The target is a DNA-binding domain-containing protein from Gammaproteobacteria.

Target sequence: MGELKKLQKAFTEHLRNPDHVPVPAGLDERRMSVYSELIFNNVSSLLSDFFPVIKSIVSDDAWQSIVRNFFVSHESQTPYFMALSGEFVEYLAQAQLSADLPDYLTELAHYEWVELALFTMDEAQPDELAGDIGHLQLSLSPLAQPLVYNYPVHQISPDFQPTAPGDTPTYLLVCRIPDESVRFFELQPLAFHLLNDMHQTSGLVPADWLQEKADEFEVQEKDEFVRNGLALIQSFNQYRVFTDN

Starting nanobody, numbered sequentially along the chain: EVQLVESGGGVVQPGGSLRLSCAASGFTSRVLMMYWYRQAAGIERELIAYIFIGGETKYVDSVKGRFTISRDNSENTMYLQMNSLRAEDTGLYYCARKDISRNRFTNSRIFSTHWGQGTLVTVSS

Computed backbone of the complex, before any changes:
Amino acid sequence: MGELKKLQKAFTEHLRNPDHVPVPAGLDERRMSVYSELIFNNVSSLLSDFFPVIKSIVSDDAWQSIVRNFFVSHESQTPYFMALSGEFVEYLAQAQLSADLPDYLTELAHYEWVELALFTMDEAQPDELAGDIGHLQLSLSPLAQPLVYNYPVHQISPDFQPTAPGDTPTYLLVCRIPDESVRFFELQPLAFHLLNDMHQTSGLVPADWLQEKADEFEVQEKDEFVRNGLALIQSFNQYRVFTDN
Amino acid sequence: EVQLVESGGGVVQPGGSLRLSCAASGFTSRVLMMYWYRQAAGIERELIAYIFIGGETKYVDSVKGRFTISRDNSENTMYLQMNSLRAEDTGLYYCARKDISRNRFTNSRIFSTHWGQGTLVTVSS
């Protein structure tokens, strides 16, 4: 590592943790304290805009502590502030958070992050598939993701803060649709598993998958089961969430 | 109400330079990212560069080292400095921005995307 890069690293390490990392030799400690707080305030402001539901639920003091601990302990893998939001979610998932913080906090952070991530993702919207798509080999668009949470994160607000997970998981599909908006759709368990398997295998034929599950689960009305599943898959085509292989 | 207006396009010889501007007006939302796209005849519009609210920049390989995106912090104006221009850089250049704001009544997050009309760049010998 060159001398300049060593100095840049020492400077950055001090700014991230001024109380415990000394000012590099030859730098004014008073001016460095001002720079450190300006950088922290910018990070806190950006995260407040990225995670407004969390910001509205936790106290101001709790927010400042969470962001400060993230800022101090985090070694960024990239200098880009957009990547900061994903790094914050990863931090919350791995950190020992105060027992006073809600148990749903990490899931809510992921829910808020995924909307921002899809909105800003550099991917082209796929074309809508023509006709009956249930017998095509389908993959999910990069702009569509099946999600599962233990908490009903899509309902959480200052006025609704669950103290325990729901009786059943919350299944969602998140996608960016042609008008550039990001939408969340609540899914029944079967729909989630179909879309999740499609996502994980890089494609499947919905009719074949549904028939296999109808047989595996010994469903009473197999034709109706398959027909209903295919109708659901067809209904998502309008949001351009599928590509054919 | 809200507008993005590109300027600075024109005709230039290969190896020449141009500086494009994108002036934003009427916005009350916070900008997340600003983009330059280009569209050559018969080709889909392609992203070429972007700048994030914190100043970070990214470029596609075909323009790296030749193009520089920047922003005037005192004005809502983005620039694209284009050097060492080539014939394949010919096209209609668009700016775009993606913004975040809050619904005043529900305090929920609103995302929006805005496009300019484009400015024509022609590189010919």

Both the complexes and the binding outcomes described here are computed predictions, not measurements.

## Mutant 1

Problem: How does the binder fare with I53->L in CDR2?

Solution: The calculation rates it about level with the starting design, which remains the template, the best design so far. I53 rests against target L46, and leucine also reaches target F81, without evident benefit.

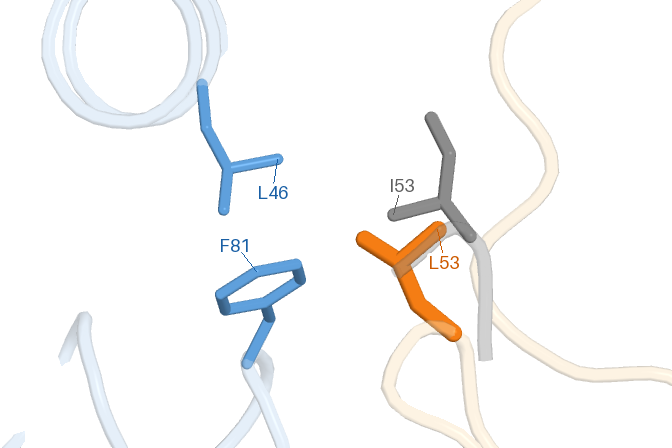
I53->L near target L46 and F81, with the old side chain gray, the new one orange and target residues blue. Each close-up shows one of several predicted models, with close polar atoms joined by dashes; some don't hold up in repeat predictions, and the text doesn't count them.

## Mutant 2

Problem: What follows from F52->Q + K98->E, in CDR2 and CDR3?

Solution: The pair is strongly disfavored. In the template, F52 lies against target M82, while K98 hydrogen-bonds to the backbone of target F119 and forms a salt bridge with target E180. The mutant cannot be placed reliably. Glutamate may repel E180, but neither substitution is tested alone.

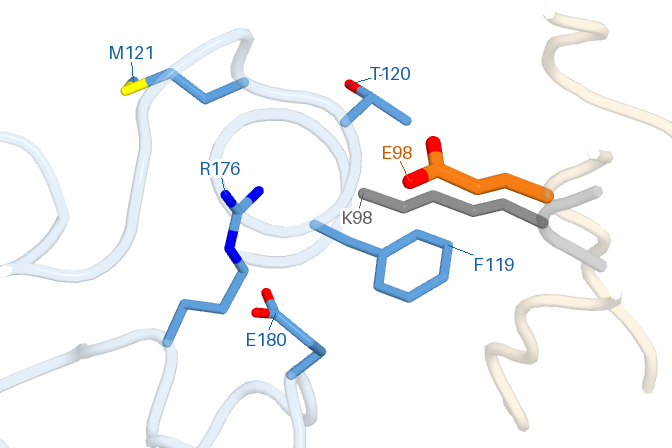
K98->E with target F119, R176 and E180.

## Mutant 3

Problem: What does R109->P do in CDR3?

Solution: The calculation disfavors it heavily. R109 hydrogen-bonds to the target backbone at F50 and E112, lies against target P52 and pairs with the charge of target E115. Proline offers neither charge nor hydrogen-bond donors and may distort the loop, which could explain why the mutant's position is uncertain.

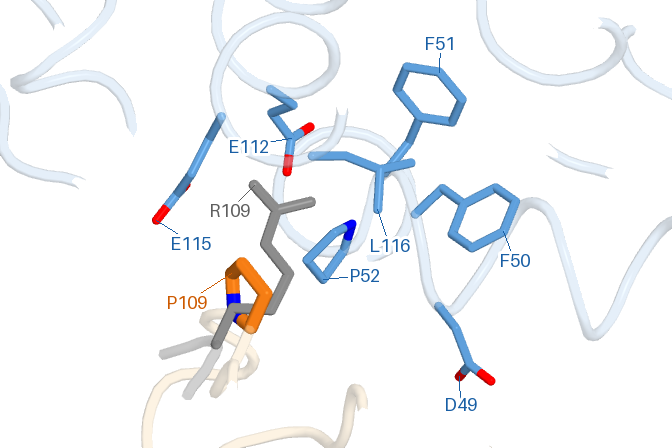
R109->P with target F50, P52, E112 and E115.

## Mutant 4

Problem: How does D99->T in CDR3 compare with the template?

Solution: It scarcely differs and is not kept. Both side chains only graze target F119, so the charge here seems to matter little.

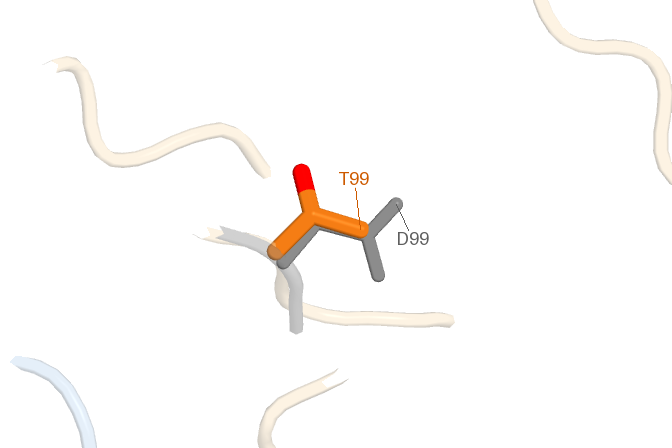
D99->T, with no target residue near enough to draw.

## Mutant 5

Problem: What comes of D99->T + T113->L, both in CDR3?

Solution: This mutant is favored and becomes the template. T99 grazes target F119 as D99 does, and L113 takes over threonine's contact with target E180. Since D99->T alone is neutral, the gain probably comes from L113 or the combination, though the contacts do not explain it.

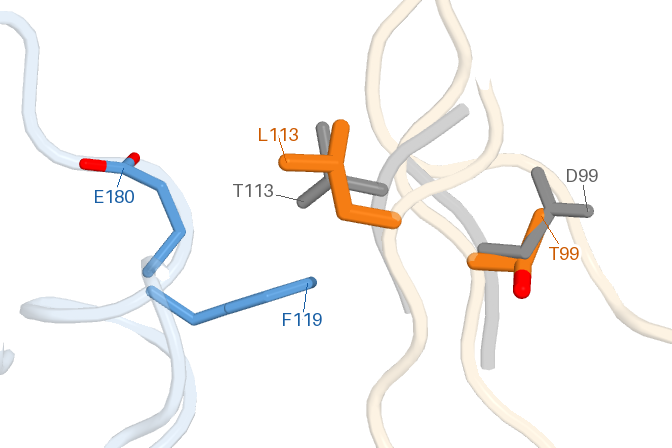
D99->T + T113->L near target F119 and E180.

## Mutant 6

Problem: How does the template respond to F105->V + R109->P in CDR3?

Solution: The result is strongly disfavored, with no dependable binding geometry. F105 has no lasting target contact, whereas R109 engages target F50, P52, E112 and E115. Given mutant 3, the proline is probably enough to cause the drop.

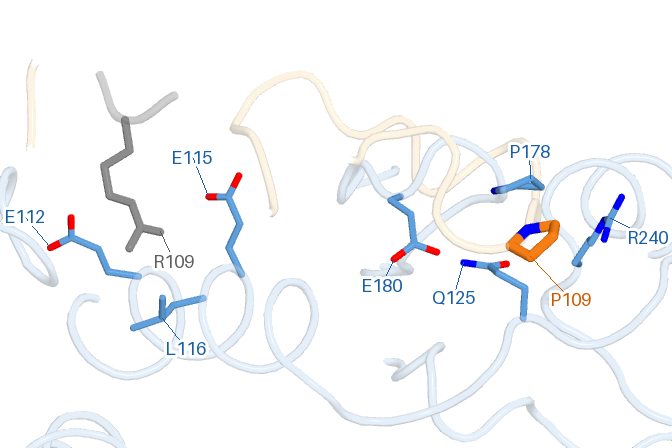
R109->P overlaid on the template's pose, with target E112, E115 and L116.

## Mutant 7

Problem: What is the effect of R30->Y + E56->Q, in CDR1 and CDR2?

Solution: The calculation disfavors them by a wide margin. In the template, R30 lies along target L46 and forms a salt bridge with target D49, while E56 has no persistent partner. The mutant's placement is uncertain. Loss of the salt bridge is a plausible cause, but is not isolated.

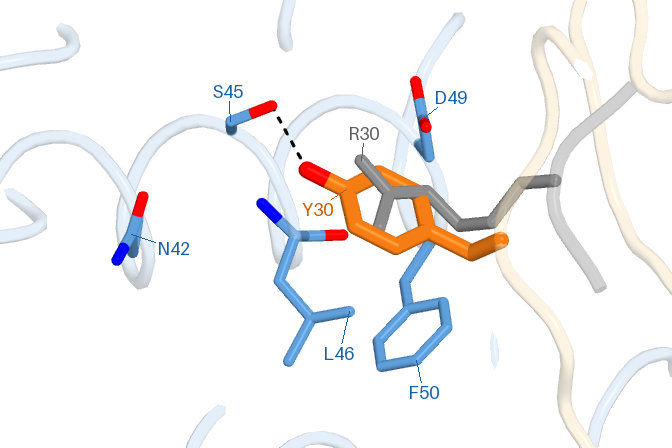
R30->Y with target S45, L46 and D49.

## Mutant 8

Problem: Where does I53->L + S112->T, in CDR2 and CDR3, leave the binder?

Solution: It is about level, and the template stands. Leucine keeps isoleucine's contact with target F81 and trades target L46 for M82, another hydrophobic partner. Binder residue 112 only brushes target F119 in either form.

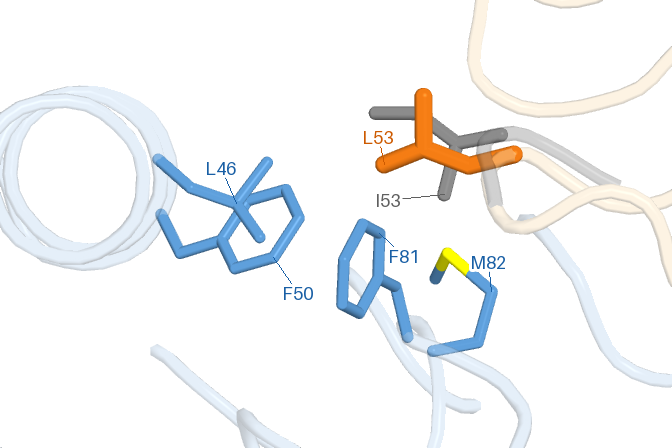
I53->L among target L46, F50, F81 and M82.

## Mutant 9

Problem: What happens with I53->L + R109->L, in CDR2 and CDR3?

Solution: They are sharply disfavored, and no trustworthy pose emerges. Leucine cannot reproduce the bonds from R109 to target F50, E112 and E115, suggesting that arginine's chemistry matters. The change to I53, which meets target L46 and F81, may also contribute.

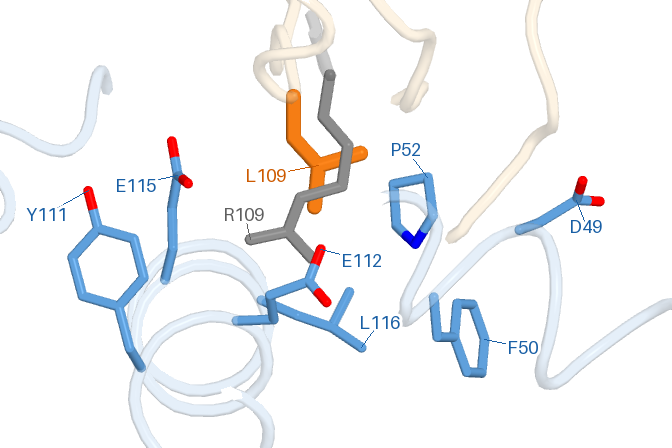
R109->L overlaid on the template's pose, with target F50, P52, E112 and E115.

## Mutant 10

Problem: How does I53->L alone fare in the template carrying T99 and L113?

Solution: Here it is strongly disfavored. I53 sits against target L46 and F81, but the leucine mutant cannot be positioned with confidence. The same substitution is tolerated in mutants 1 and 8, and the contacts do not account for the difference.

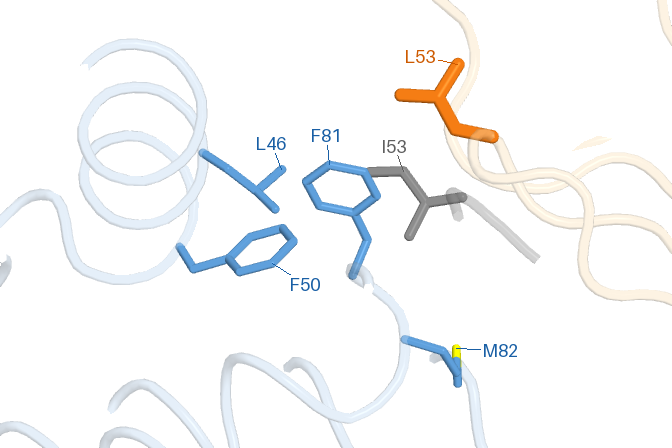
I53->L overlaid on the template's pose, with target L46, F81 and M82.

## Mutant 11

Problem: What does the calculation make of F52->E in CDR2?

Solution: It strongly favors this mutant, which becomes the template. F52 presses against target M82, whereas glutamate hardly reaches it, and binder L32 and I53 now both contact that methionine. Removing the bulky ring may let these hydrophobic neighbors settle onto M82.

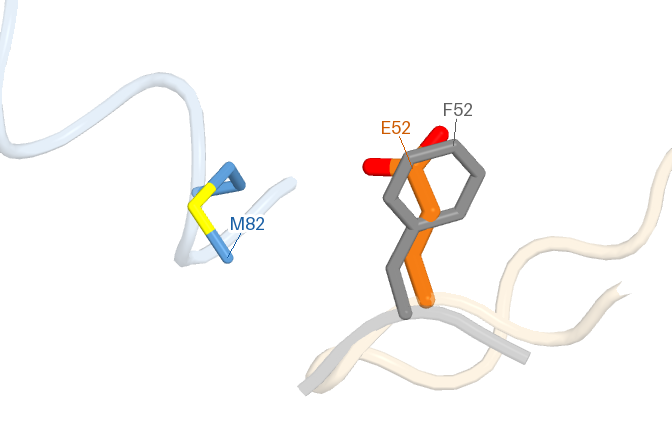
F52->E beside target M82.

## Mutant 12

Problem: What results from R30->W + M33->N in CDR1?

Solution: The pair is heavily disfavored and leaves the pose in doubt. Tryptophan removes an arginine that hydrogen-bonds to target S45 and pairs with target D49. Asparagine puts a shorter, polar group where M33 meets target T120. Either loss could be responsible.

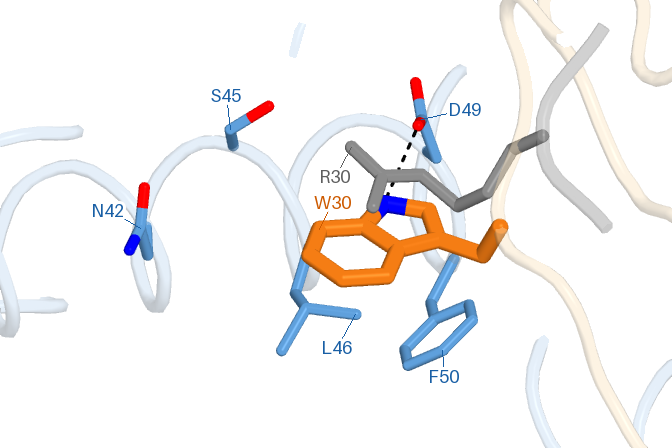
R30->W with target S45, L46 and D49.

## Mutant 13

Problem: How does E52->F + L113->R, in CDR2 and CDR3, turn out?

Solution: It is strongly disfavored. R113 adds a salt bridge with target E180, which leucine merely touches. However, F52 returns to target M82, while binder L32 loses M82 and binder I53 loses target F81. In light of mutant 11, the restored ring is the likelier cause, though arginine's own effect is unknown.

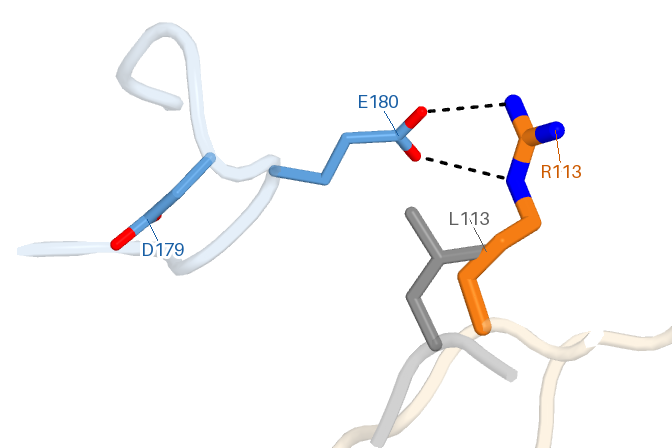
L113->R near target D179 and E180.

## Mutant 14

Problem: What if T99->D + L113->T restores the starting CDR3?

Solution: The calculation is nearly indifferent, so the template keeps T99 and L113. D99 still skims target F119, and T113 meets target E180 more lightly than leucine. Elsewhere, binder E52 gains a hydrogen bond to the backbone of target F81, while binder Y50 loses one to target D122. With E52 present, the CDR3 substitutions appear dispensable.

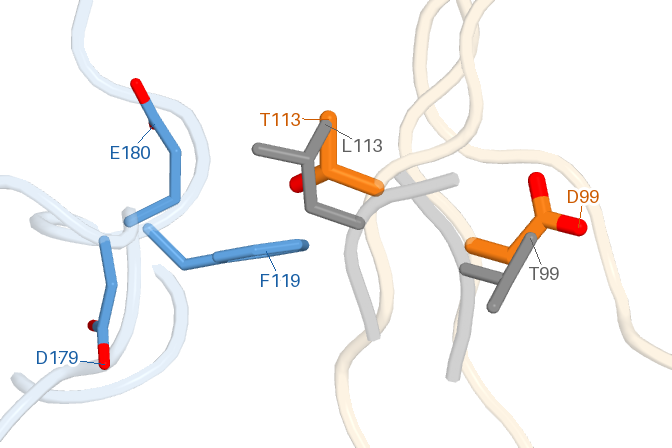
T99->D + L113->T near target F119, D179 and E180.

## Mutant 15

Problem: What is the outcome of R30->K + L113->E, in CDR1 and CDR3?

Solution: The mutant is disfavored. Lysine keeps the salt bridge to target D49 but loses arginine's hydrogen bond to target S45 and its contact with target L46. Replacing L113 with glutamate sets a negative charge beside the like-charged target E180. Both changes may carry a cost, but their shares cannot be separated.

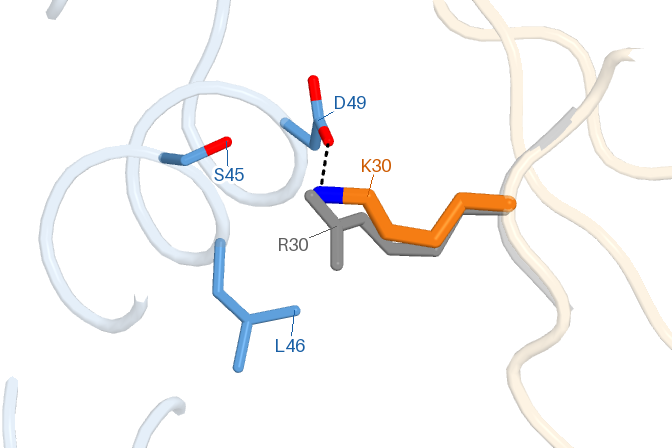
R30->K with target S45, L46 and D49.

## What the target wants

The best design is mutant 11, carrying F52->E + D99->T + T113->L. It is strongly favored over the start, and its interface is predicted with confidence.

Final sequence: EVQLVESGGGVVQPGGSLRLSCAASGFTSRVLMMYWYRQAAGIERELIAYIEIGGETKYVDSVKGRFTISRDNSENTMYLQMNSLRAEDTGLYYCARKTISRNRFTNSRIFSLHWGQGTLVTVSS

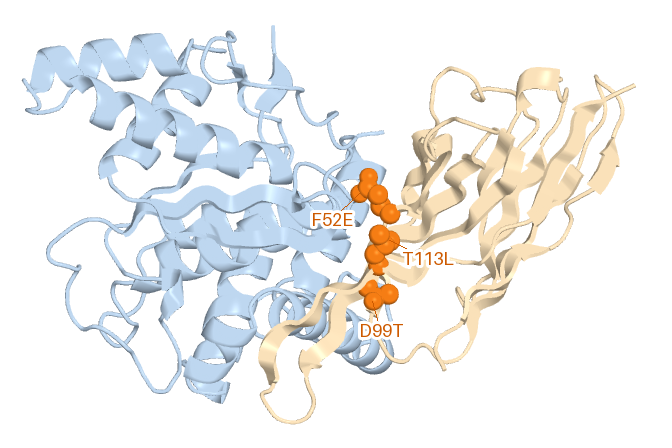
The final complex, with the target pale blue, the binder pale orange and the side chains from F52->E + D99->T + T113->L as orange spheres.

The predictions favor a binder that meets the target's acidic residues with positive side chains that also donate hydrogen bonds: R109 at target E115, R30 at target D49 and K98 at target E180. The evidence is firmest for R109, since the other two change only in pairs.

The favored design also covers hydrophobic target surface, with binder L32 and F111 on target L116 and F119, and binder I53 on target F81 and M82, although L32 and F111 are never varied. The clearest gain comes from glutamate in place of phenylalanine at binder position 52. Once it is present, T99 with L113 and D99 with T113 serve about equally.

The predictions argue against replacing the three basic residues or restoring F52, and more tentatively against an acid at binder position 113. Even the conservative I53->L brings no predicted gain and can be costly.